A minibinder against a RimJ/RimL family protein N-acetyltransferase

The surface covered by this binder joins three parts of its target, a RimJ/RimL family protein N-acetyltransferase from Rhodobacterales: an acidic N-terminal segment, a helix face of small residues and tryptophans, and a proline-rich C-terminal loop. All structures and effects on binding described here come from computation, and none has been measured.

Target sequence: MIETDRLLLRPFEPRDLAAFAAINADPRVMRYFPSPKTDAETAEMLDRCAERWRTVGLAFSAVTDRDGRLLGMCGLHRPEGLPISPCVEIGWRLTPSAWGKGIASEAARAWLAWGWGQGLSEILAYTPTLNAPSRAVMARIGMAEAPELAFDHPEIAEGHPLRPMFVARIRRPAWPPSSPCAR

Starting binder, 64 residues: MERRKLTKEQLKEVLRILVGPGAEPVRVDYEERTIEYSYRGRLRRLKYRETKYGLVPERIKRIE

The predicted pose of the binder on its target:
């Protein structure tokens, strides 16, 4: 569990299901996905995230305000079956009331720092090329475009506008940043 | 684990990573593992744990 200025970041819990299902059903939120998710699909996602925390040691996770209200999802994930696999990606998905307030950037910076502390050396993000808002968040958190890693999503039909994926990456910064005693 | 003392420049880089550009260090408490910083004209505080790869934000324990 991580605490930031405005947020609590934690694994998903069963009590998150109703609020996250509403987020995943919202067409504004799911604009850059082929379709919104059903309640059953969201329940399966929560179960997989809980399992990945136990078996992988990282997963997409709950973003809440300080009062415990669910704002969405942010975290690390090991995608399977993609041209960029194996890798660790970072991702986020927030309710519309949380947009435009720097919440995605705040949550993502905390997860990047957590990932470095785990020994990760590089983290990727990917999104449909059309998803300008997500690409802007990637830039704000210091990720660099990686056009050599761009790919067509294998589960999206050829010709579909959402098939081309933009990829960005960030590498672990040096630690310590510098030593006063070093030459 | 020994507590590592950081220069002002190192603290600024830590805050850029953890909080974002424009965060300025004010004070560090190495025993409590807290950094006070100014950000957007407001005084803030974070708690951290040290790893061999960097500082990681962690939950501030509440008294209640």
């Amino acid at each position: 569990m991580i605490e930031t200025d405005r947020l609590l970041l934690r694994p998903f819990e069963p009590r998150d299901l109703a609020a996250f299902a509403a987020i995943n059903a919202d067409p504004r939120v799911m604009r850059y996905f082929p379709s919104p998710k059903t309640d059953a699909e969201t329940a399966e996602m929560l179960d997989r995230c809980a399992e990945r925390w136990r078996t992988v040691g990282l997963a997409f996770s709950a973003v809440t305000d300080r009062d415990g209200r669910l704002l969405g999802m942010c975290g690390l994930h090991r995608p399977e079956g993609l041209p960029i696999s194996p890798c660790v990606e970072i991702g986020w998905r927030l309710t519309p009331s949380a947009w435009g307030k720097g919440i995605a950037s705040e949550a993502a910076r905390a997860w990047l720092a957590w990932g470095w502390g785990q020994g990760l050396s590089e983290i990727l993000a990917y999104t449909p090329t059309l998803n300008a808002p997500s690409r802007a968040v990637m830039a704000r958190i210091g990720m660099a475009e990686a056009p050599e890693l761009a790919f067509d999503h294998p589960e999206i039909a050829e010709g579909h506008p959402l098939r081309p994926m933009f990829v960005a990456r960030i590498r672990r910064p040096a630690w310590p940043p510098s030593s006063p005693c070093a030459r | 684990m020994e507590r590592r003392k950081l220069t002002k420049e190192q603290l600024k880089e830590v805050l850029r990573i953890l909080v974002g550009p424009g965060a300025e260090p004010v004070r560090v408490d190495y025993e409590e593992r807290t950094i006070e910083y100014s950000y957007r004209g407001r005084l803030r505080r974070l708690k951290y744990r040290e790893t061999k790869y960097g500082l990681v934000p962690e939950r501030i324990k509440r008294i209640e």

In the starting model, the binder's fourth strand runs from the target helix, near W114, to the N-terminal segment around E3. The binder's first helix and the loop before it meet the C-terminal loop around target P173, W175 and P177. Each variant makes one swap in the incumbent, the best design so far, and a swap is carried forward only where stated.

1. G54A, in the binder's fourth strand, is predicted to boost binding. The glycine only grazes target W175, whereas the alanine rests against target W116. Binder E50 also gains contact with W175, and binder V56 and P57 with target A113, while binder V14, Y53 and P57 part from target W175, G117 and I2, respectively. The added methyl group may supply nonpolar contact and restrain the backbone, reseating the strand on the helix. This variant becomes the incumbent.

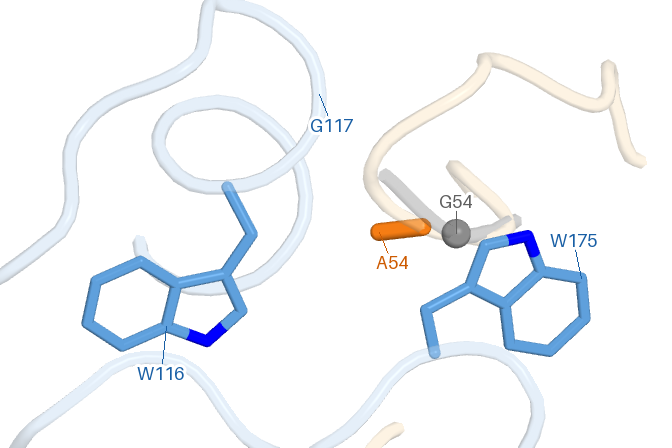
G54A beside target W116, G117 and W175, with the old side chain in gray, the new one in orange and target residues in blue. Dashes in these pictures mark polar contacts in a single prediction; the text follows the consensus of the predictions, so the two can differ.

2. R49F, in the third strand, is predicted to weaken binding sharply. The arginine lies at the edge of contact with target W114 and Q118, and with phenylalanine the binder cannot be placed reliably. Such light contacts do not explain the loss, although the arginine may help to organize the binder itself.

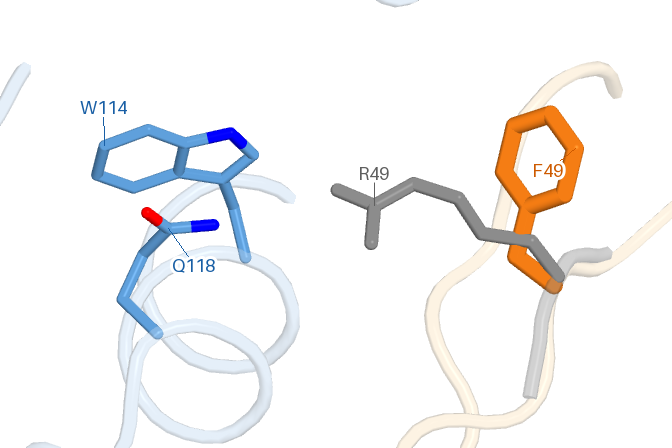
R49F with target W114 and Q118.

3. T7V, in the loop before the first helix, brings a large predicted loss. The threonine has no persistent contact with the target, yet the valine variant finds no dependable binding position. Valine replaces a hydroxyl with a methyl group, so one possibility is the loss of a hydrogen bond that caps the binder's helix.

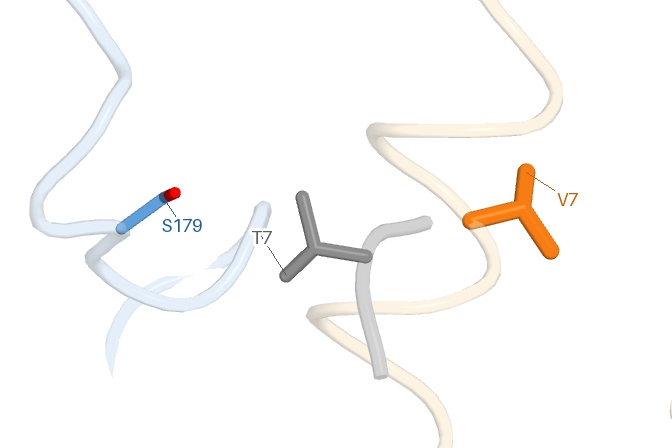
T7V near target S179, with the variant superimposed on the earlier design's pose.

4. Y53N, in the loop between the third and fourth strands, is predicted to diminish binding. The tyrosine lies against target G119 and R172. Asparagine keeps only the R172 contact, and binder V56 separates from target A113. A broad aromatic ring probably spans the gap between the target's helix end and C-terminal loop better than a short amide does.

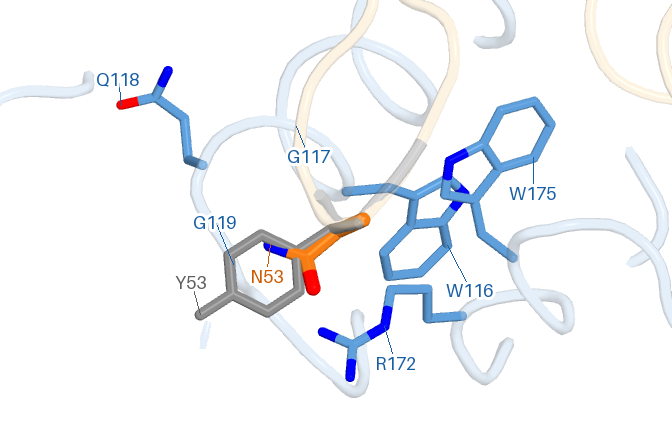
Y53N among target W116, G117, Q118, G119, R172 and W175.

5. K52F, in the same loop, is predicted to be strongly deleterious. The lysine merely brushes target W175, and the phenylalanine variant yields no trustworthy model of the complex. The contacts offer no clear cause, but a bulky hydrophobic ring may disturb the turn.

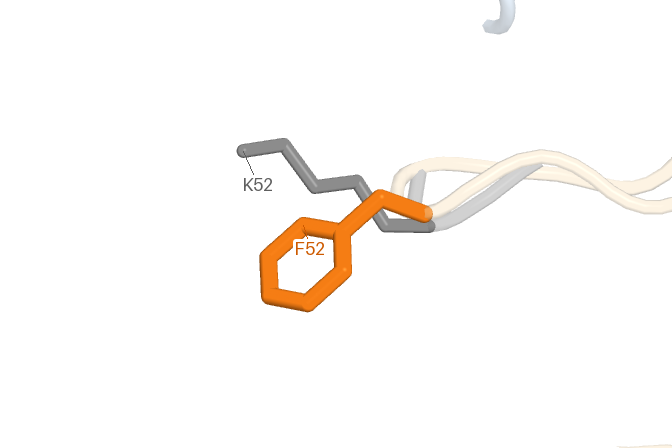
K52F, with no target residue near enough to be shown.

6. R59K, in the fourth strand, is predicted to be neutral. Arginine and lysine both lie against target E3. Each offers a long, positively charged side chain, which seems sufficient beside this acidic residue. The incumbent keeps its arginine.

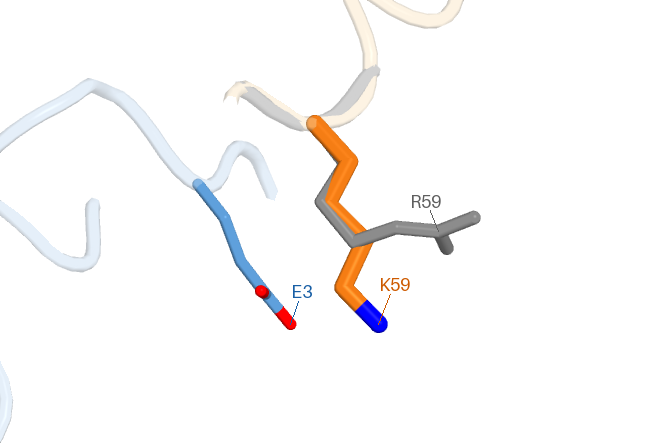
R59K next to target E3.

7. R4G, in the binder's N-terminal loop, leaves predicted binding about the same. The arginine leans on target W175 and P176, while glycine makes no lasting contact. This peripheral packing therefore appears dispensable, though the swap is not carried forward.

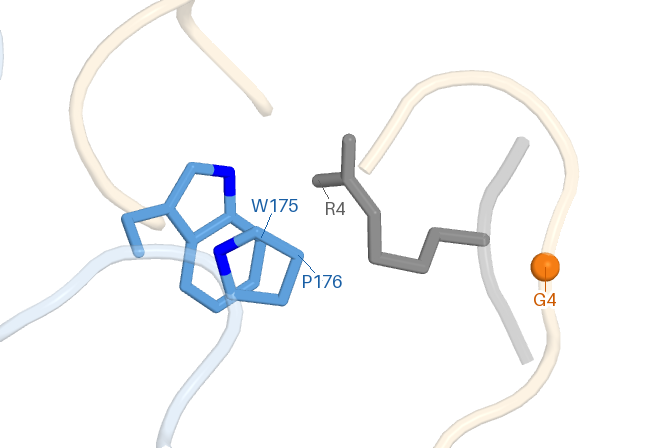
R4G with target W175 and P176.

8. K52Q, in the loop between the third and fourth strands, has no appreciable predicted effect. Glutamine skims target W175 much as lysine does. Together with K52F, this suggests that the position can do without its charge so long as the side chain stays flexible and polar.

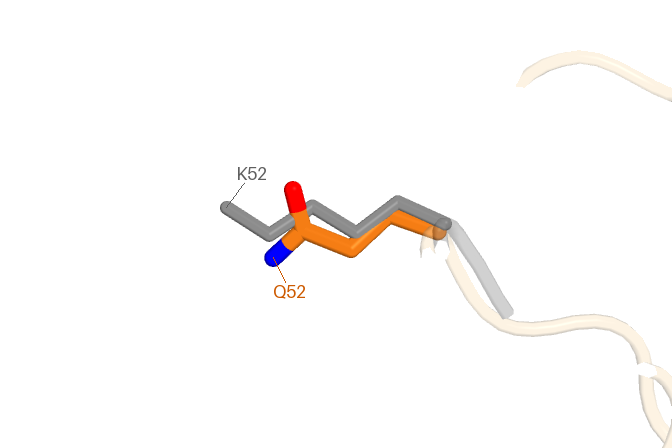
K52Q, with no target residue within drawing range.

9. R49K, in the third strand, is predicted to diminish binding greatly. The arginine's faint contacts with target W114 and Q118 give way to no sustained contact at all. Since both lysine and phenylalanine fare badly, neither positive charge nor a flat group alone seems enough. Arginine's reach or hydrogen-bonding pattern may be what matters.

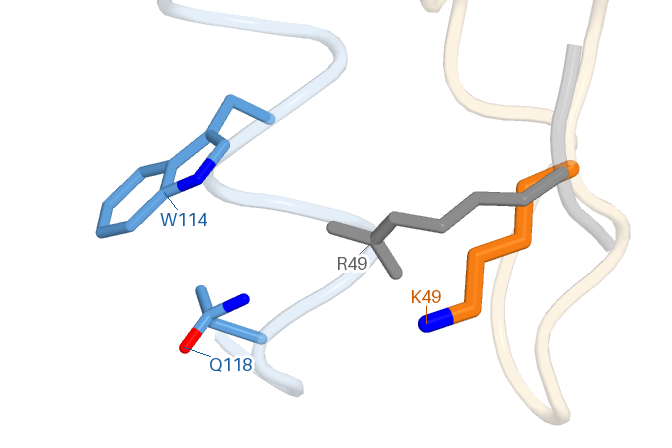
R49K with target W114 and Q118.

10. L18F, in the first helix, produces a steep predicted loss. The leucine makes only marginal contact with target R109 and A113, and the variant has no well-defined placement on the target. The larger, rigid ring may crowd the binder's core or its approach to the target helix.

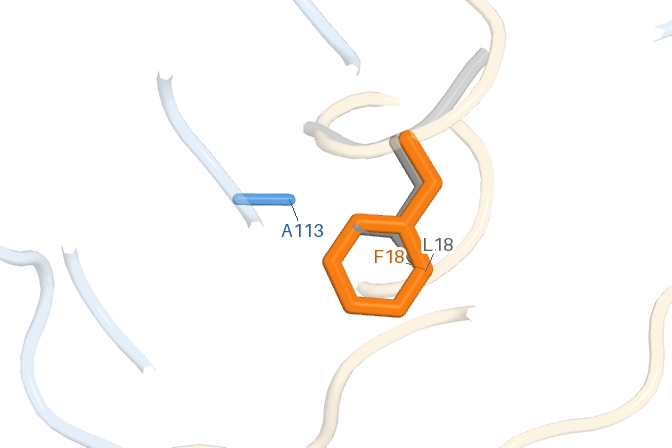
L18F near target A113.

11. I60L, in the fourth strand, is predicted to weaken binding severely. The isoleucine forms a main-chain hydrogen bond with the backbone of target E3, sits against target T4 and D5, and hydrogen-bonds through its backbone to target R66. With leucine, the modelled complex becomes uncertain. Although the two are isomers, isoleucine branches next to the backbone and favors strand geometry, which may keep those bonds aligned.

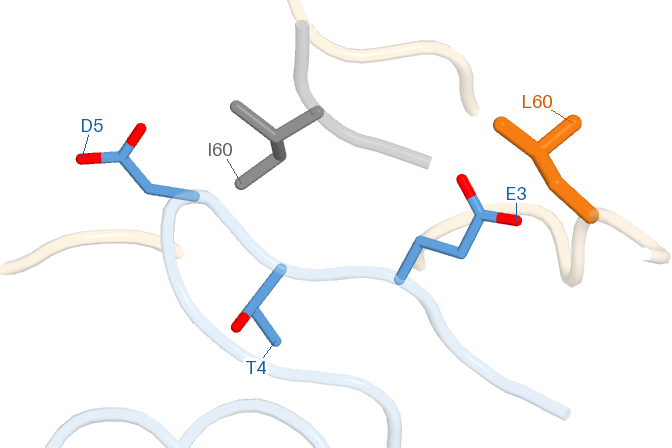
I60L beside target E3, T4 and D5, with the variant overlaid on the earlier design's pose.

12. V14F, in the first helix, is predicted to be highly deleterious. In the incumbent, the valine only just reaches target W175 and P177, and with phenylalanine no reliable arrangement emerges. Light contact need not mean spare room, and the ring may displace neighbors that hold the target's C-terminal loop.

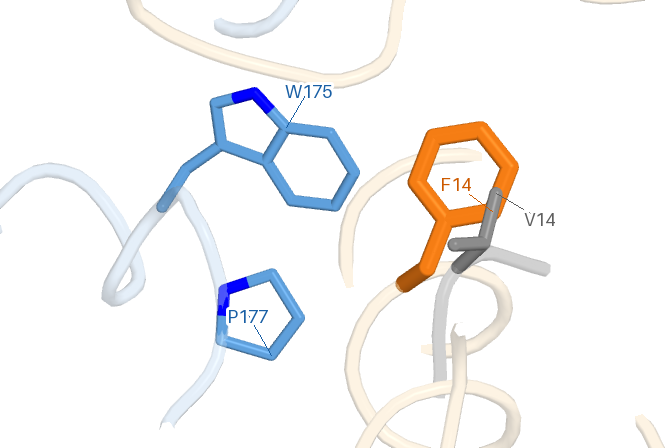
V14F with target W175 and P177.

13. P57L, in the fourth strand, is predicted to strengthen binding. The proline contacts target A113, whereas leucine settles against target I2 and T4. Binder V56 also gives up its contact with A113. Leucine plausibly covers more of the nonpolar surface in the N-terminal segment, and removing proline may let the strand adopt a more regular shape. This variant, which retains G54A, becomes the incumbent.

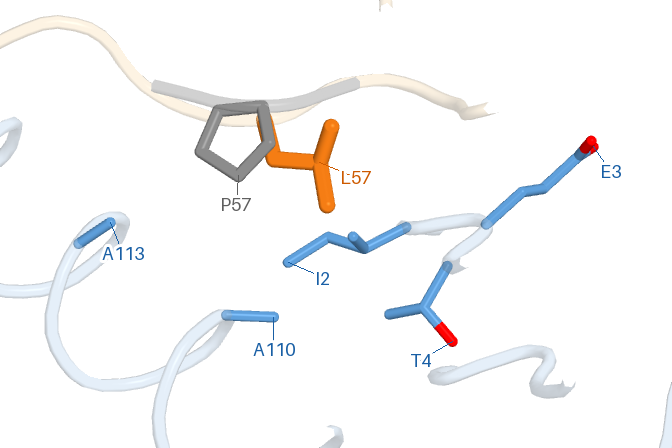
P57L among target I2, E3, T4, A110 and A113.

14. L55A, in the fourth strand, gives a large predicted loss. The leucine presses against target W175, and the alanine variant cannot be positioned with confidence. A lone methyl group is probably too short to cover the indole ring.

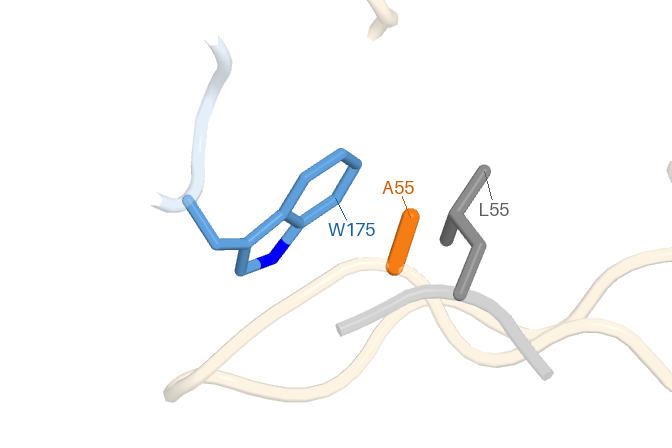
L55A beside target W175, with the variant superimposed on the earlier design's pose.

15. L6P, in the loop before the first helix, is predicted to weaken binding greatly. The leucine nestles against target W175, while proline keeps no stable contact. Binder V14 regains W175, but binder Q10 loses its hydrogen bond to the backbone of target P177, and binder E13 and L57 lose contact with target P177 and T4, respectively. Proline likely both removes a hydrophobic contact and redirects the loop, shifting the adjoining helix.

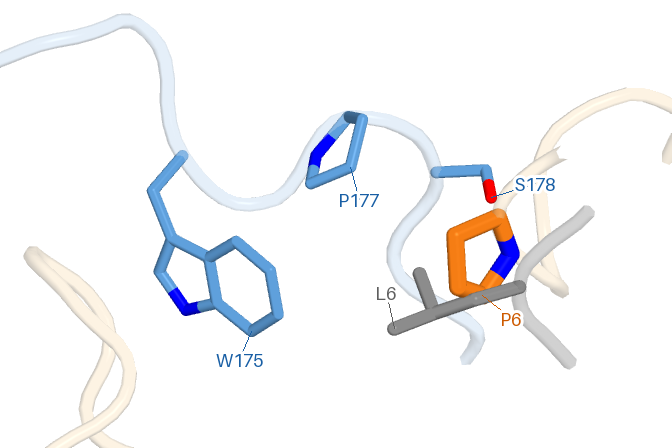
L6P with target W175, P177 and S178.

The best design overall is G54A+P57L. It shows a large predicted gain over the starting binder, and its interface is modelled with confidence.

Final sequence: MERRKLTKEQLKEVLRILVGPGAEPVRVDYEERTIEYSYRGRLRRLKYRETKYALVLERIKRIE

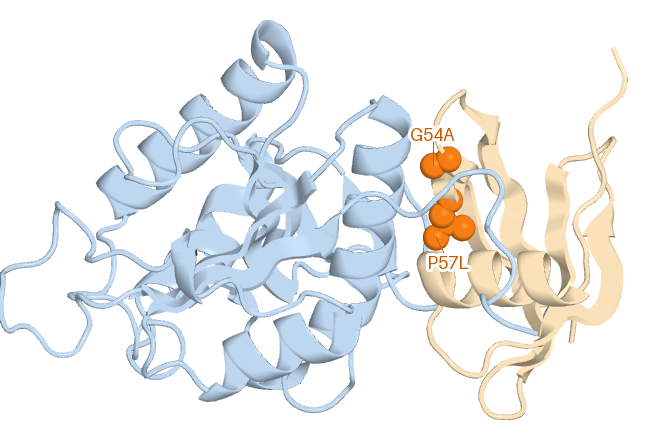
The whole final complex, with the target in pale blue, the binder in pale orange and the side chains changed by G54A+P57L as orange spheres.

The predictions favor a binder that engages all three parts of this surface. At the target's C-terminal loop, they favor leucines at binder positions 6 and 55 against W175, with binder Q10 and E13 meeting P177. Along the target helix, they favor alanine over glycine at binder position 54, against W116, and tyrosine over asparagine at 53, bridging to R172. At the N-terminal segment, they favor a strand whose backbone pairs with target E3, carrying leucine at 57 and isoleucine at 60. Either arginine or lysine serves at 59, and binder R44, which is not varied, forms a salt bridge with target D5.

Elsewhere on the binder, the predictions tolerate glycine at 4 and glutamine at 52, but favor keeping T7 and R49 despite their scant contact with the target. They argue against phenylalanine at 14, 18, 49 or 52, proline at 6 and a shortened side chain at 55. Even close chemical relatives are disfavored at 7, 49 and 60, where the exact side chain may support the binder's own shape.